# Fitting an antibody Fv to an arginine-rich site on a DUF4439 protein

An arginine-rich surface poses two problems: its positive charges need partners, and the long hydrocarbon stems beneath them need cover. Here that surface belonged to a DUF4439 domain-containing protein from Propionibacteriales. All structures and binding changes below came from computation, not measurement.

Target: MTAGREALQRALAAEHAAVYGYGVVGGVLGEDSSLATTGYADHRGHRDRLIELIGADAVAAEPAYQLPFRVSNERQAERLGIEIEHRCAKVYAGVVSQTTGKHRMLAARSLAECAVRALDWGADPEPFPGLGD

Starting Fv: VH: DVQLVESGGGLVQPGGSRKLSCAASGFTFGEYNMHWVRQAPEKGLEWVAYIDQDSDDIYYADTVKGRFTISRDNPKNTLFLQMTSLRSEDTAMYYCARARLDDEIGIDYMDVWGAGTTVTVSS VL: DIQLTQSPASLAVSLGQRVTISCRASESLEFRDLNDLQWYQQKPGQPPKLLIYAASYLASGVPARFSGSGSGTDFSLNIHPVEEDDIAMYFCQQSFTAHDTFGGGTKLEIK

Predicted structure:
């Protein structure tokens, strides 16, 4: 497996985790949260696109994921939303560095979307999303 | 009149098993998350395990993961800690503690503690 | 896991004096101006008792001579005036991550 293809697999693993995490966020915040609803749909879309690009070897989702902190209320759900977007942005920055052409352009767009969504959740602005931490 | 009472401690040989219980009264047990915390003789506090209201989220300290199982029986107002493969390092006073969540600030803290039950692992 | 380092490990003071106990976290405990840092008191032969939650909020029934402050990685518990009833161990604790941790404790004695 090439470095670029390994990077795409890591992005797919991150999107699987993001879909799970947004399920948790949505469960706490409810259907009235446009950030939770949109984030869930967007990460599912990115997941499906990566599966198509990778093909038969696409990594499968785990049945469940351990969260980095407990999520039972609105404050904690918003914190998880930021965490998901920061982790995804970091992974897509790695894809940008390991790919070229269409794959790099896709990753750069996904990175930008994650950075914007982190801001929508209330994260502090970052001049170089995905590279700081 | 909120109270937590631990039981089930005692002397056990290395490699043995023990199940601790924590009986809750004076509050609606099923609405609260719960912890086990232990304290070895003459030592500080060590968090052991956490379980939420519905047993959907469960976390363990690395020192006990794979050997201890936290569980609860909400109809019976009881918290449990099943301990297996016990080591001398597990010798401690074991406390159950009630977690408070869903106040306006959303911080998780242990507002009620039991008196503890002692587990001694010795040959 | 987040490590919490308390100082001093022990101290002895005269009645009526001010005591400050320090707790330093290996990572920030802050999100949106709230800090997931608690203080507990443990008198000899007793279970721990909550004193302070969220760094600075006084728990119900705790005397006003106890106070907490700090943010990020540096926190303090202050006792003034110290009374005989305050002879105890004091522990900080964080709930910022899924794995709670406690500081090593500080023993307070009266001279």
């Amino acid at each position: 497996m090439t470095a670029g293809r390994e990077a795409l697999q890591r992005a797919l693993a991150a999107e699987h985790a993001a879909v799970y995490g947004y399920g948790v966020v949505g469960g706490v915040l409810g259907e009235d949260s446009s950030l939770a609803t949109t984030g869930y749909a967007d990460h599912r879309g990115h997941r499906d696109r990566l599966i198509e690009l990778i093909g038969a070897d696409a990594v499968a989702a785990e049945p469940a994921y351990q969260l980095p902190f407990r999520v039972s209320n609105e404050r904690q759900a918003e914190r998880l939303g930021i965490e998901i977007e920061h982790r995804c942005a970091k992974v897509y920055a790695g894809v940008v560095s390991q790919t070229t052409g269409k794959h790099r352009m896709l990753a750069a767009r996904s990175l930008a979307e994650c950075a914007v969504r982190a801001l929508d959740w209330g994260a502090d602005p970052e001049p170089f999303p995905g590279l700081g931490d | 009149d909120v109270q937590l009472v631990e039981s089930g401690g005692g002397l056990v040989q290395p490699g043995g098993s023990r199940k601790l219980s924590c009986a809750a009264s004076g509050f609606t047990f099923g609405e609260y998350n719960m912890h086990w915390v232990r304290q070895a003789p003459e030592k500080g506090l060590e968090w052991v395990a956490y379980i939420d209201q519905d047993s959907d989220d469960i976390y363990y300290a690395d020192t006990v993961k794979g050997r201890f199982t936290i569980s609860r029986d909400n109809p019976k107002n009881t918290l449990f800690l099943q301990m297996t493969s016990l080591r001398s390092e597990d010798t401690a006073m074991y406390y159950c503690a009630r977690a408070r969540l869903d106040d306006e600030i959303g911080i998780d803290y242990m507002d009620v503690w039991g008196a503890g039950t002692t587990v001694t692992v010795s040959s | 896991d987040i490590q919490l380092t308390q100082s001093p490990a022990s101290l002895a003071v005269s009645l009526g004096q001010r005591v400050t106990i320090s707790c330093r976290a290996s990572e920030s405990l802050e999100f949106r101006d709230l800090n997931d840092l608690q203080w507990y008191q443990q008198k000899p032969g007793q279970p721990p008792k909550l004193l302070i939650y969220a760094a600075s909020y006084l728990a119900s029934g705790v005397p006003a001579r106890f106070s907490g402050s700090g943010s990020g990685t540096d926190f303090s518990l202050n006792i003034h005036p110290v009374e005989e009833d305050d002879i105890a161990m004091y522990f900080c604790q964080q709930s910022f991550t899924a794995h709670d941790t406690f500081g090593g404790g500080t023993k307070l004695e009266i001279k």

H: and L: mark the binder's heavy and light chains, numbered sequentially rather than by an antibody scheme; unprefixed residues are the target's. The site combined a loop stretch around Arg70 with a helix bearing Arg75, Glu78, Arg79 and Ile82. Each mutant was built on and compared with the reference, the best design so far.

## H:p.Tyr59Trp, H:p.Asp102Glu, H:p.Ile105Gly, L:p.Ala98Phe

These substitutions appeared to impair predicted binding severely. H:Tyr59 had rested against Gln66 and Arg70, while L:Ala98 hydrogen-bonded through its backbone to Pro68 and Arg70. Enlarging both might have crowded that loop, but no reliable pose emerged to check. The other two positions had contributed little contact.

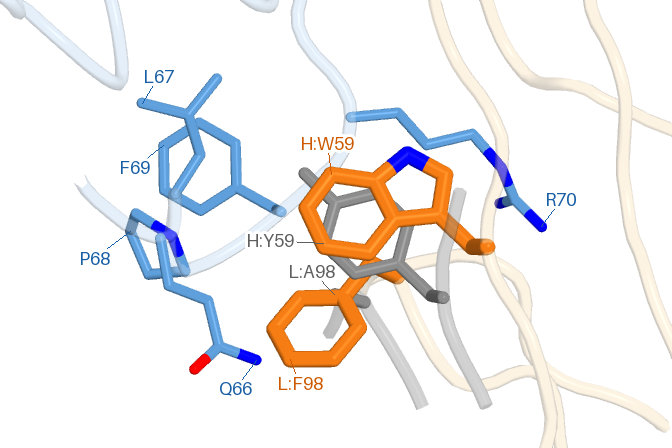
L:p.Ala98Phe and H:p.Tyr59Trp near Gln66 through Arg70, with old side chains gray, new ones orange and target residues blue. In every panel, a dashed line is a polar contact in that particular model; some don't hold up in repeat predictions, and the text doesn't count them.

## H:p.Ile107Val, L:p.Phe31Leu, L:p.Arg32Tyr, L:p.Ser95Gly

The model pointed to much weaker binding and gave no trustworthy pose. In CDR-L1, L:Phe31 had covered Arg75, Arg79 and Ile82, and L:Arg32 had formed a salt bridge with Glu78. Leucine offers less surface and tyrosine no positive charge, so either could have mattered. H:Ile107 and L:Ser95 had only grazed the target.

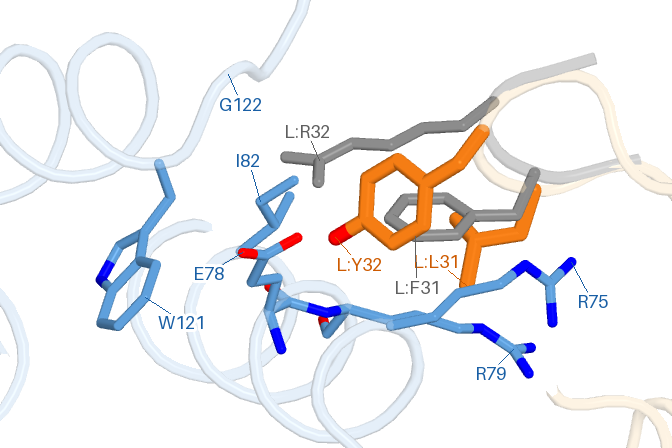
L:p.Arg32Tyr and L:p.Phe31Leu, overlaid on the earlier pose, near Arg75, Glu78, Arg79 and Ile82.

## L:p.Arg32Asn, L:p.Phe96Arg

This mutant was predicted to perform far worse than the reference. Asparagine could not reproduce the Glu78 salt bridge, and a cation replaced the CDR-L3 ring that had lain against Arg79. Repulsion was plausible, though the complex was too uncertain to show it.

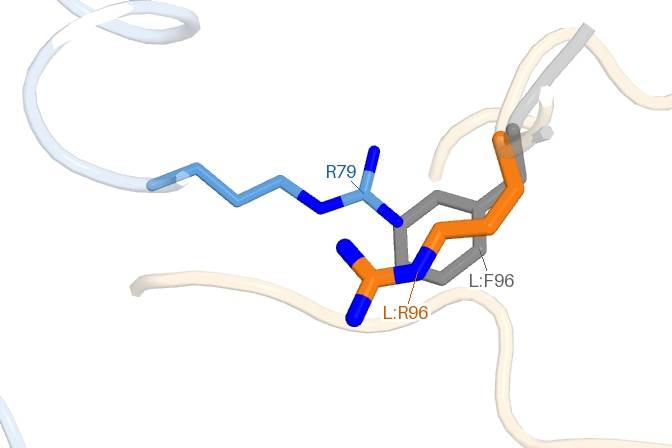
L:p.Phe96Arg beside Arg79.

## H:p.Asp108Glu, L:p.Leu34Tyr

The computed effect on binding was about neutral. The longer acid in CDR-H3 kept its salt bridge to Arg70. L:Tyr34 only brushed Arg75, where leucine had packed, and L:Phe31 lost its hold on that arginine. Meanwhile H:Asp103 replaced H:Gly106 in bonding to Asn73, perhaps compensating. The reference stayed.

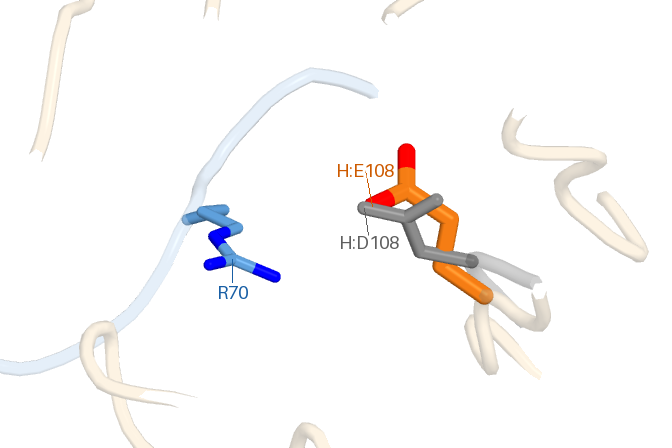
H:p.Asp108Glu beside Arg70.

## H:p.Tyr50Gln, H:p.Asp108Glu, L:p.Phe31Tyr, L:p.Asp100Val

Predictions suggested far poorer binding. H:Glu108 still paired with Arg70, but L:Val100 gave up the other salt bridge to it, and H:Gln50 traded aromatic packing there for a hydrogen bond. L:Tyr31 bonded to the Arg79 backbone but lost Ile82, and the L:Asp36 bridge to Arg75 disappeared. The new polar contacts apparently could not cover these losses.

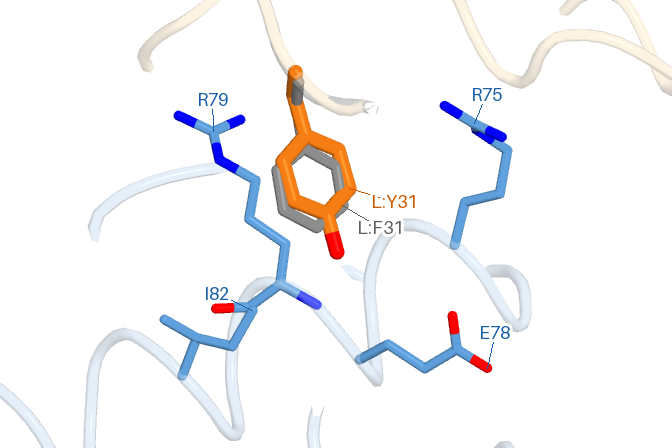
L:p.Phe31Tyr among Arg75, Glu78, Arg79 and Ile82.

## H:p.Glu104Asp, H:p.Gly106Leu, L:p.Arg32Lys, L:p.Phe96Tyr

These appeared to leave modelled binding about unchanged. L:Lys32 preserved the Glu78 salt bridge and the hydrogen bond to the Trp121 backbone, and L:Tyr96 still lay against Arg79, so charge and ring were conserved. H:Leu106 exchanged a backbone bond to Asn73 for packing on Arg75, while H:Asp108 lost its Arg70 bridge. H:Asp104 made no lasting contact. Nothing was carried forward.

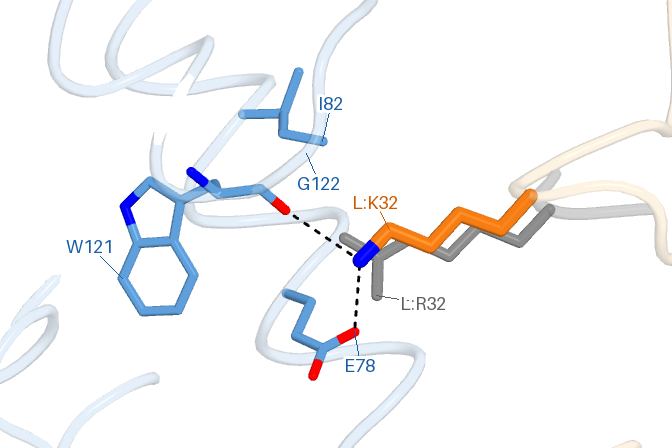
L:p.Arg32Lys near Glu78, Ile82, Trp121 and Gly122.

## H:p.Asn33Gln, H:p.Leu101Asp

The model indicated improved binding, and this pair entered the reference. H:Leu101 had merely skimmed Ser72 and Asn73; aspartate hydrogen-bonded to both, probably a better match for that polar loop. The longer H:Gln33 also reached Ser72, which asparagine had not steadily done. Nearby, H:Asp108 gained a hydrogen bond to Gln76 and the H:Gly106 backbone one to Arg75.

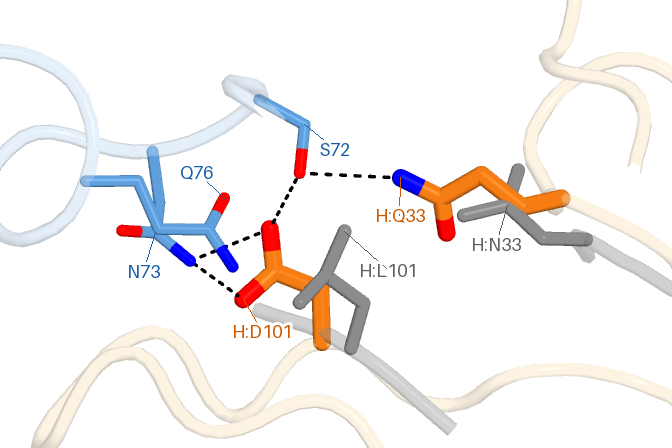
H:p.Leu101Asp and H:p.Asn33Gln near Ser72, Asn73 and Gln76.

## H:p.Tyr50Thr, H:p.Tyr59Ser, L:p.Leu34Phe, L:p.Ala98Gly

Computed binding fell far below the reference, with no dependable pose. Both CDR-H2 rings flanking Arg70 were removed, as was the alanine methyl near Phe69, while the residue against Arg75 grew. Lost cover around Arg70 was a reasonable suspect, but was not isolated.

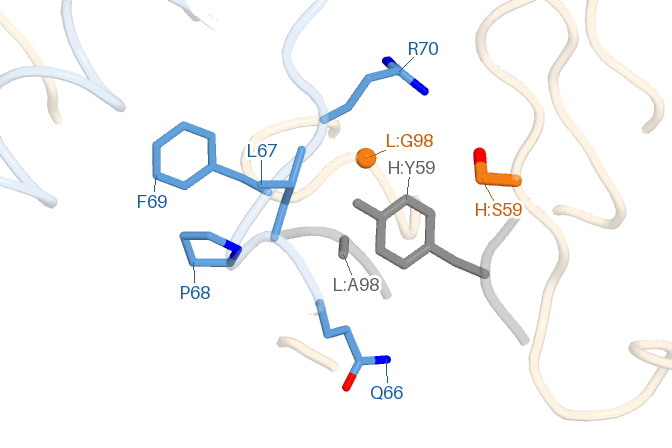
L:p.Ala98Gly and H:p.Tyr59Ser near Gln66 through Arg70.

## H:p.Ile107Val, H:p.Asp108Glu

The predicted effect was essentially neutral, leaving the reference in place. H:Glu108 retained the Arg70 bridge but not the Gln76 hydrogen bond. Valine, like isoleucine, only grazed Arg75, so trimming it probably sacrificed little.

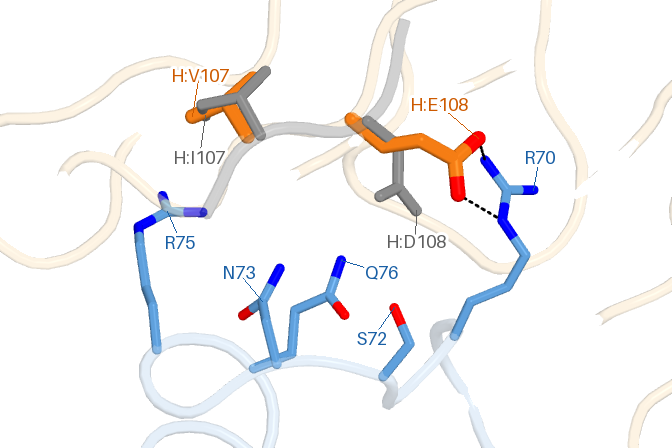
H:p.Asp108Glu and H:p.Ile107Val near Arg70, Asn73, Arg75 and Gln76.

## H:p.Ala99Asn, H:p.Ile105Thr, H:p.Ile107Val, L:p.Phe96Tyr

Calculations suggested better binding, and all four were kept. L:Tyr96 retained phenylalanine's packing and backbone bond with Arg79 and added a further hydrogen bond to it. H:Asn99 lightly touched Arg70, H:Thr105 and H:Val107 stayed marginal at Arg75, and H:Gly106 lost its bond there. The tyrosine offered a tempting explanation, although it had also appeared in a neutral mutant, without the extra bond.

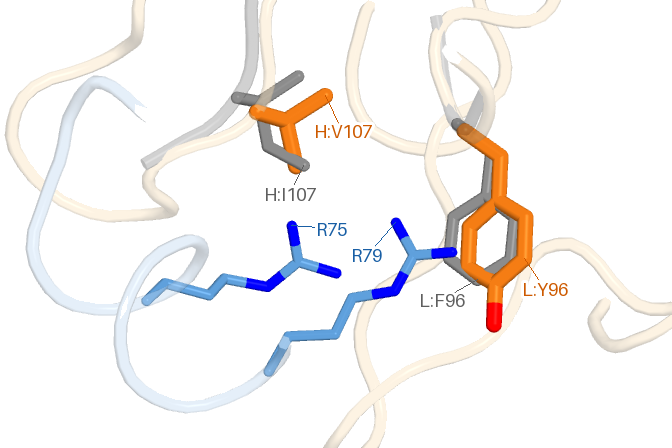
L:p.Phe96Tyr and H:p.Ile107Val near Arg75 and Arg79.

## H:p.Tyr59Ser, H:p.Val107Ile, L:p.Phe31Arg, L:p.Asp100Trp

This combination appeared to weaken predicted binding drastically, leaving no credible pose. Beyond restoring the peripheral isoleucine, it stripped a ring and an acid from Arg70 and put a cation where L:Phe31 had lain across Arg75 and Arg79. Any of those three could have been costly.

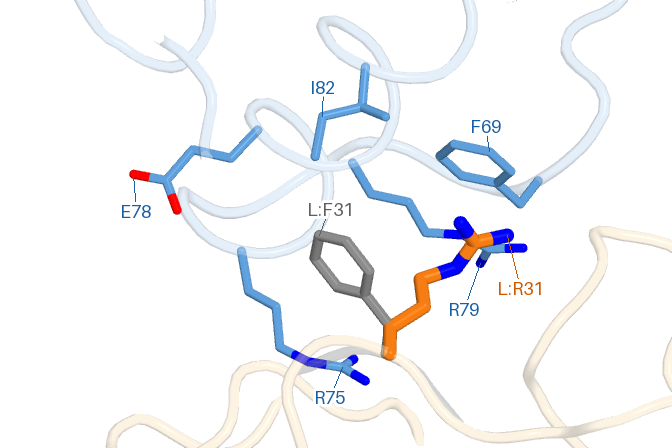
L:p.Phe31Arg, overlaid on the earlier pose, near Arg75, Arg79 and Ile82.

## L:p.Asp33Arg, L:p.Ala98Val

The model reported weaker binding. L:Val98 kept the Pro68 backbone bond and Phe69 packing, but now leaned on Arg70 without hydrogen-bonding to it, and H:Tyr59 lost Gln66. Neither residue at L:33 steadily touched the target, though reversing its charge near a cationic site might have hurt at longer range.

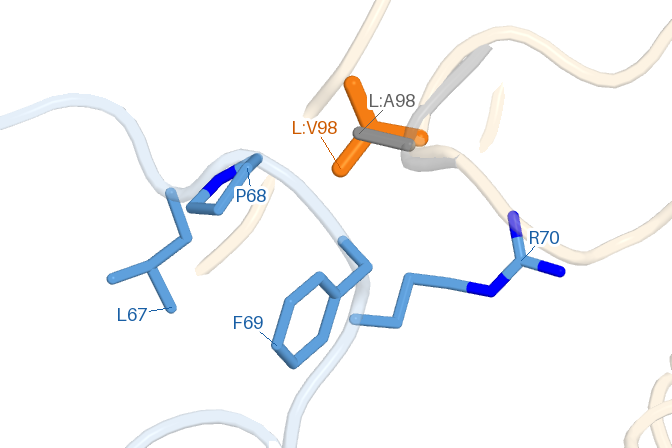
L:p.Ala98Val beside Leu67, Pro68, Phe69 and Arg70.

## H:p.Tyr50Phe, L:p.Phe31Lys

This mutant was expected to bind far worse than the reference. H:Phe50 still packed against Arg70, whereas L:Lys31 hardly met Arg75 or Arg79 and abandoned Ile82. Neighboring L:Arg32 and L:Leu34 also shed contacts. That pointed toward the loss of the ring at L:31, without clearing the other substitution.

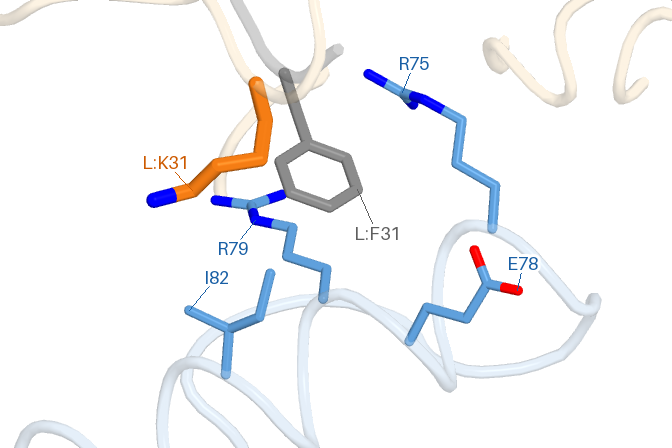
L:p.Phe31Lys among Arg75, Glu78, Arg79 and Ile82.

## H:p.Asp56Glu, H:p.Asp108Glu, L:p.Ala98Val, L:p.His99Pro

The predicted effect was an improvement, making this the reference. H:Glu108 kept the Arg70 bridge and Gln76 bond and added packing against Arg70. L:Val98 held Pro68 and Phe69 but lost the Arg70 backbone bond, and H:Gln33 released Ser72. Neither H:56 nor L:99 made steady contact before or after. Proline might have stiffened CDR-L3, but the contacts alone did not explain the gain.

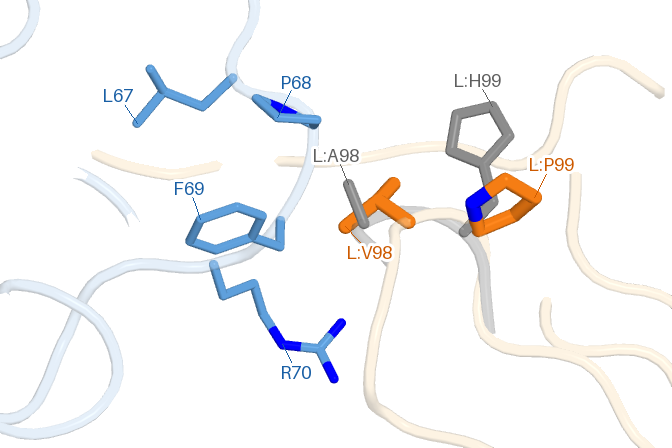
L:p.Ala98Val and L:p.His99Pro near Leu67 through Arg70.

## H:p.Glu56Asp, H:p.Glu108Asp, L:p.Arg32Lys, L:p.Val98Arg

Modelling suggested roughly unchanged binding, so the reference stood. H:Asp108 matched glutamate's contacts, H:Asp56 stayed uninvolved, and L:Lys32 again paired with Glu78. L:Arg98 added a hydrogen bond to the Leu67 backbone and more packing, but brought its charge close to Arg70, which H:Tyr59 no longer packed against. Gains and costs may have cancelled.

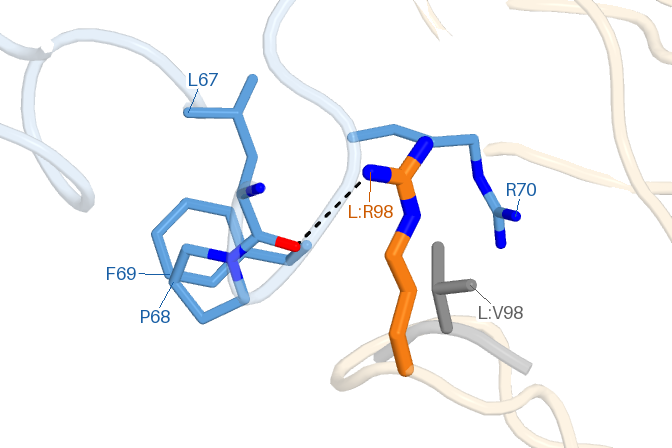
L:p.Val98Arg beside Leu67, Pro68, Phe69 and Arg70.

## What this target wants from a binder

The best design carried H:p.Asn33Gln, H:p.Asp56Glu, H:p.Ala99Asn, H:p.Leu101Asp, H:p.Ile105Thr, H:p.Ile107Val, H:p.Asp108Glu, L:p.Phe96Tyr, L:p.Ala98Val and L:p.His99Pro. It was predicted to bind far better than the start, with a confidently modelled interface.

Final Fv: VH: DVQLVESGGGLVQPGGSRKLSCAASGFTFGEYQMHWVRQAPEKGLEWVAYIDQDSEDIYYADTVKGRFTISRDNPKNTLFLQMTSLRSEDTAMYYCARNRDDDETGVEYMDVWGAGTTVTVSS VL: DIQLTQSPASLAVSLGQRVTISCRASESLEFRDLNDLQWYQQKPGQPPKLLIYAASYLASGVPARFSGSGSGTDFSLNIHPVEEDDIAMYFCQQSYTVPDTFGGGTKLEIK

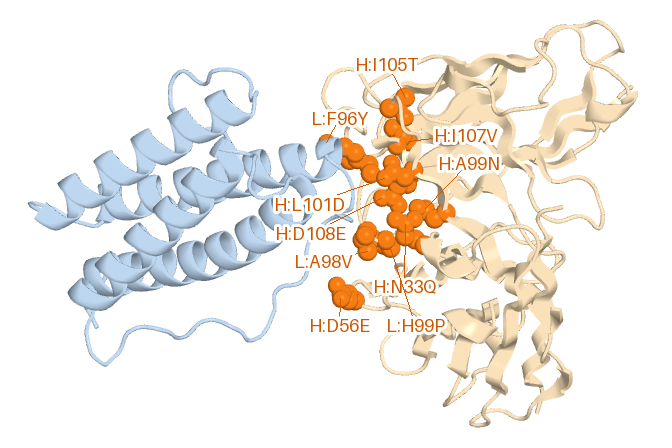
The final complex, with the target pale blue, the binder pale orange and side chains differing from the start as orange spheres.

No substitution was tested alone, so these preferences remained inferences. The predictions favored surrounding Arg70 with rings and acids: H:Tyr50, H:Tyr59, L:Asp100 and either acid at H:108. On the helix, they favored L:Phe31 across Arg75, Arg79 and Ile82, an aromatic at L:96 against Arg79, L:Asp36 opposite Arg75, and arginine or lysine at L:32 for Glu78. Aspartate at H:101 suited Asn73, while L:98 held its backbone bond to Pro68 with alanine, valine or arginine.

The predictions disfavored mutants that put cations at L:31 or L:96, removed charge from L:32 or L:100, or altered the two CDR-H2 tyrosines. Every mutant lacking L:Phe31, even the one with tyrosine there, was predicted to bind far worse.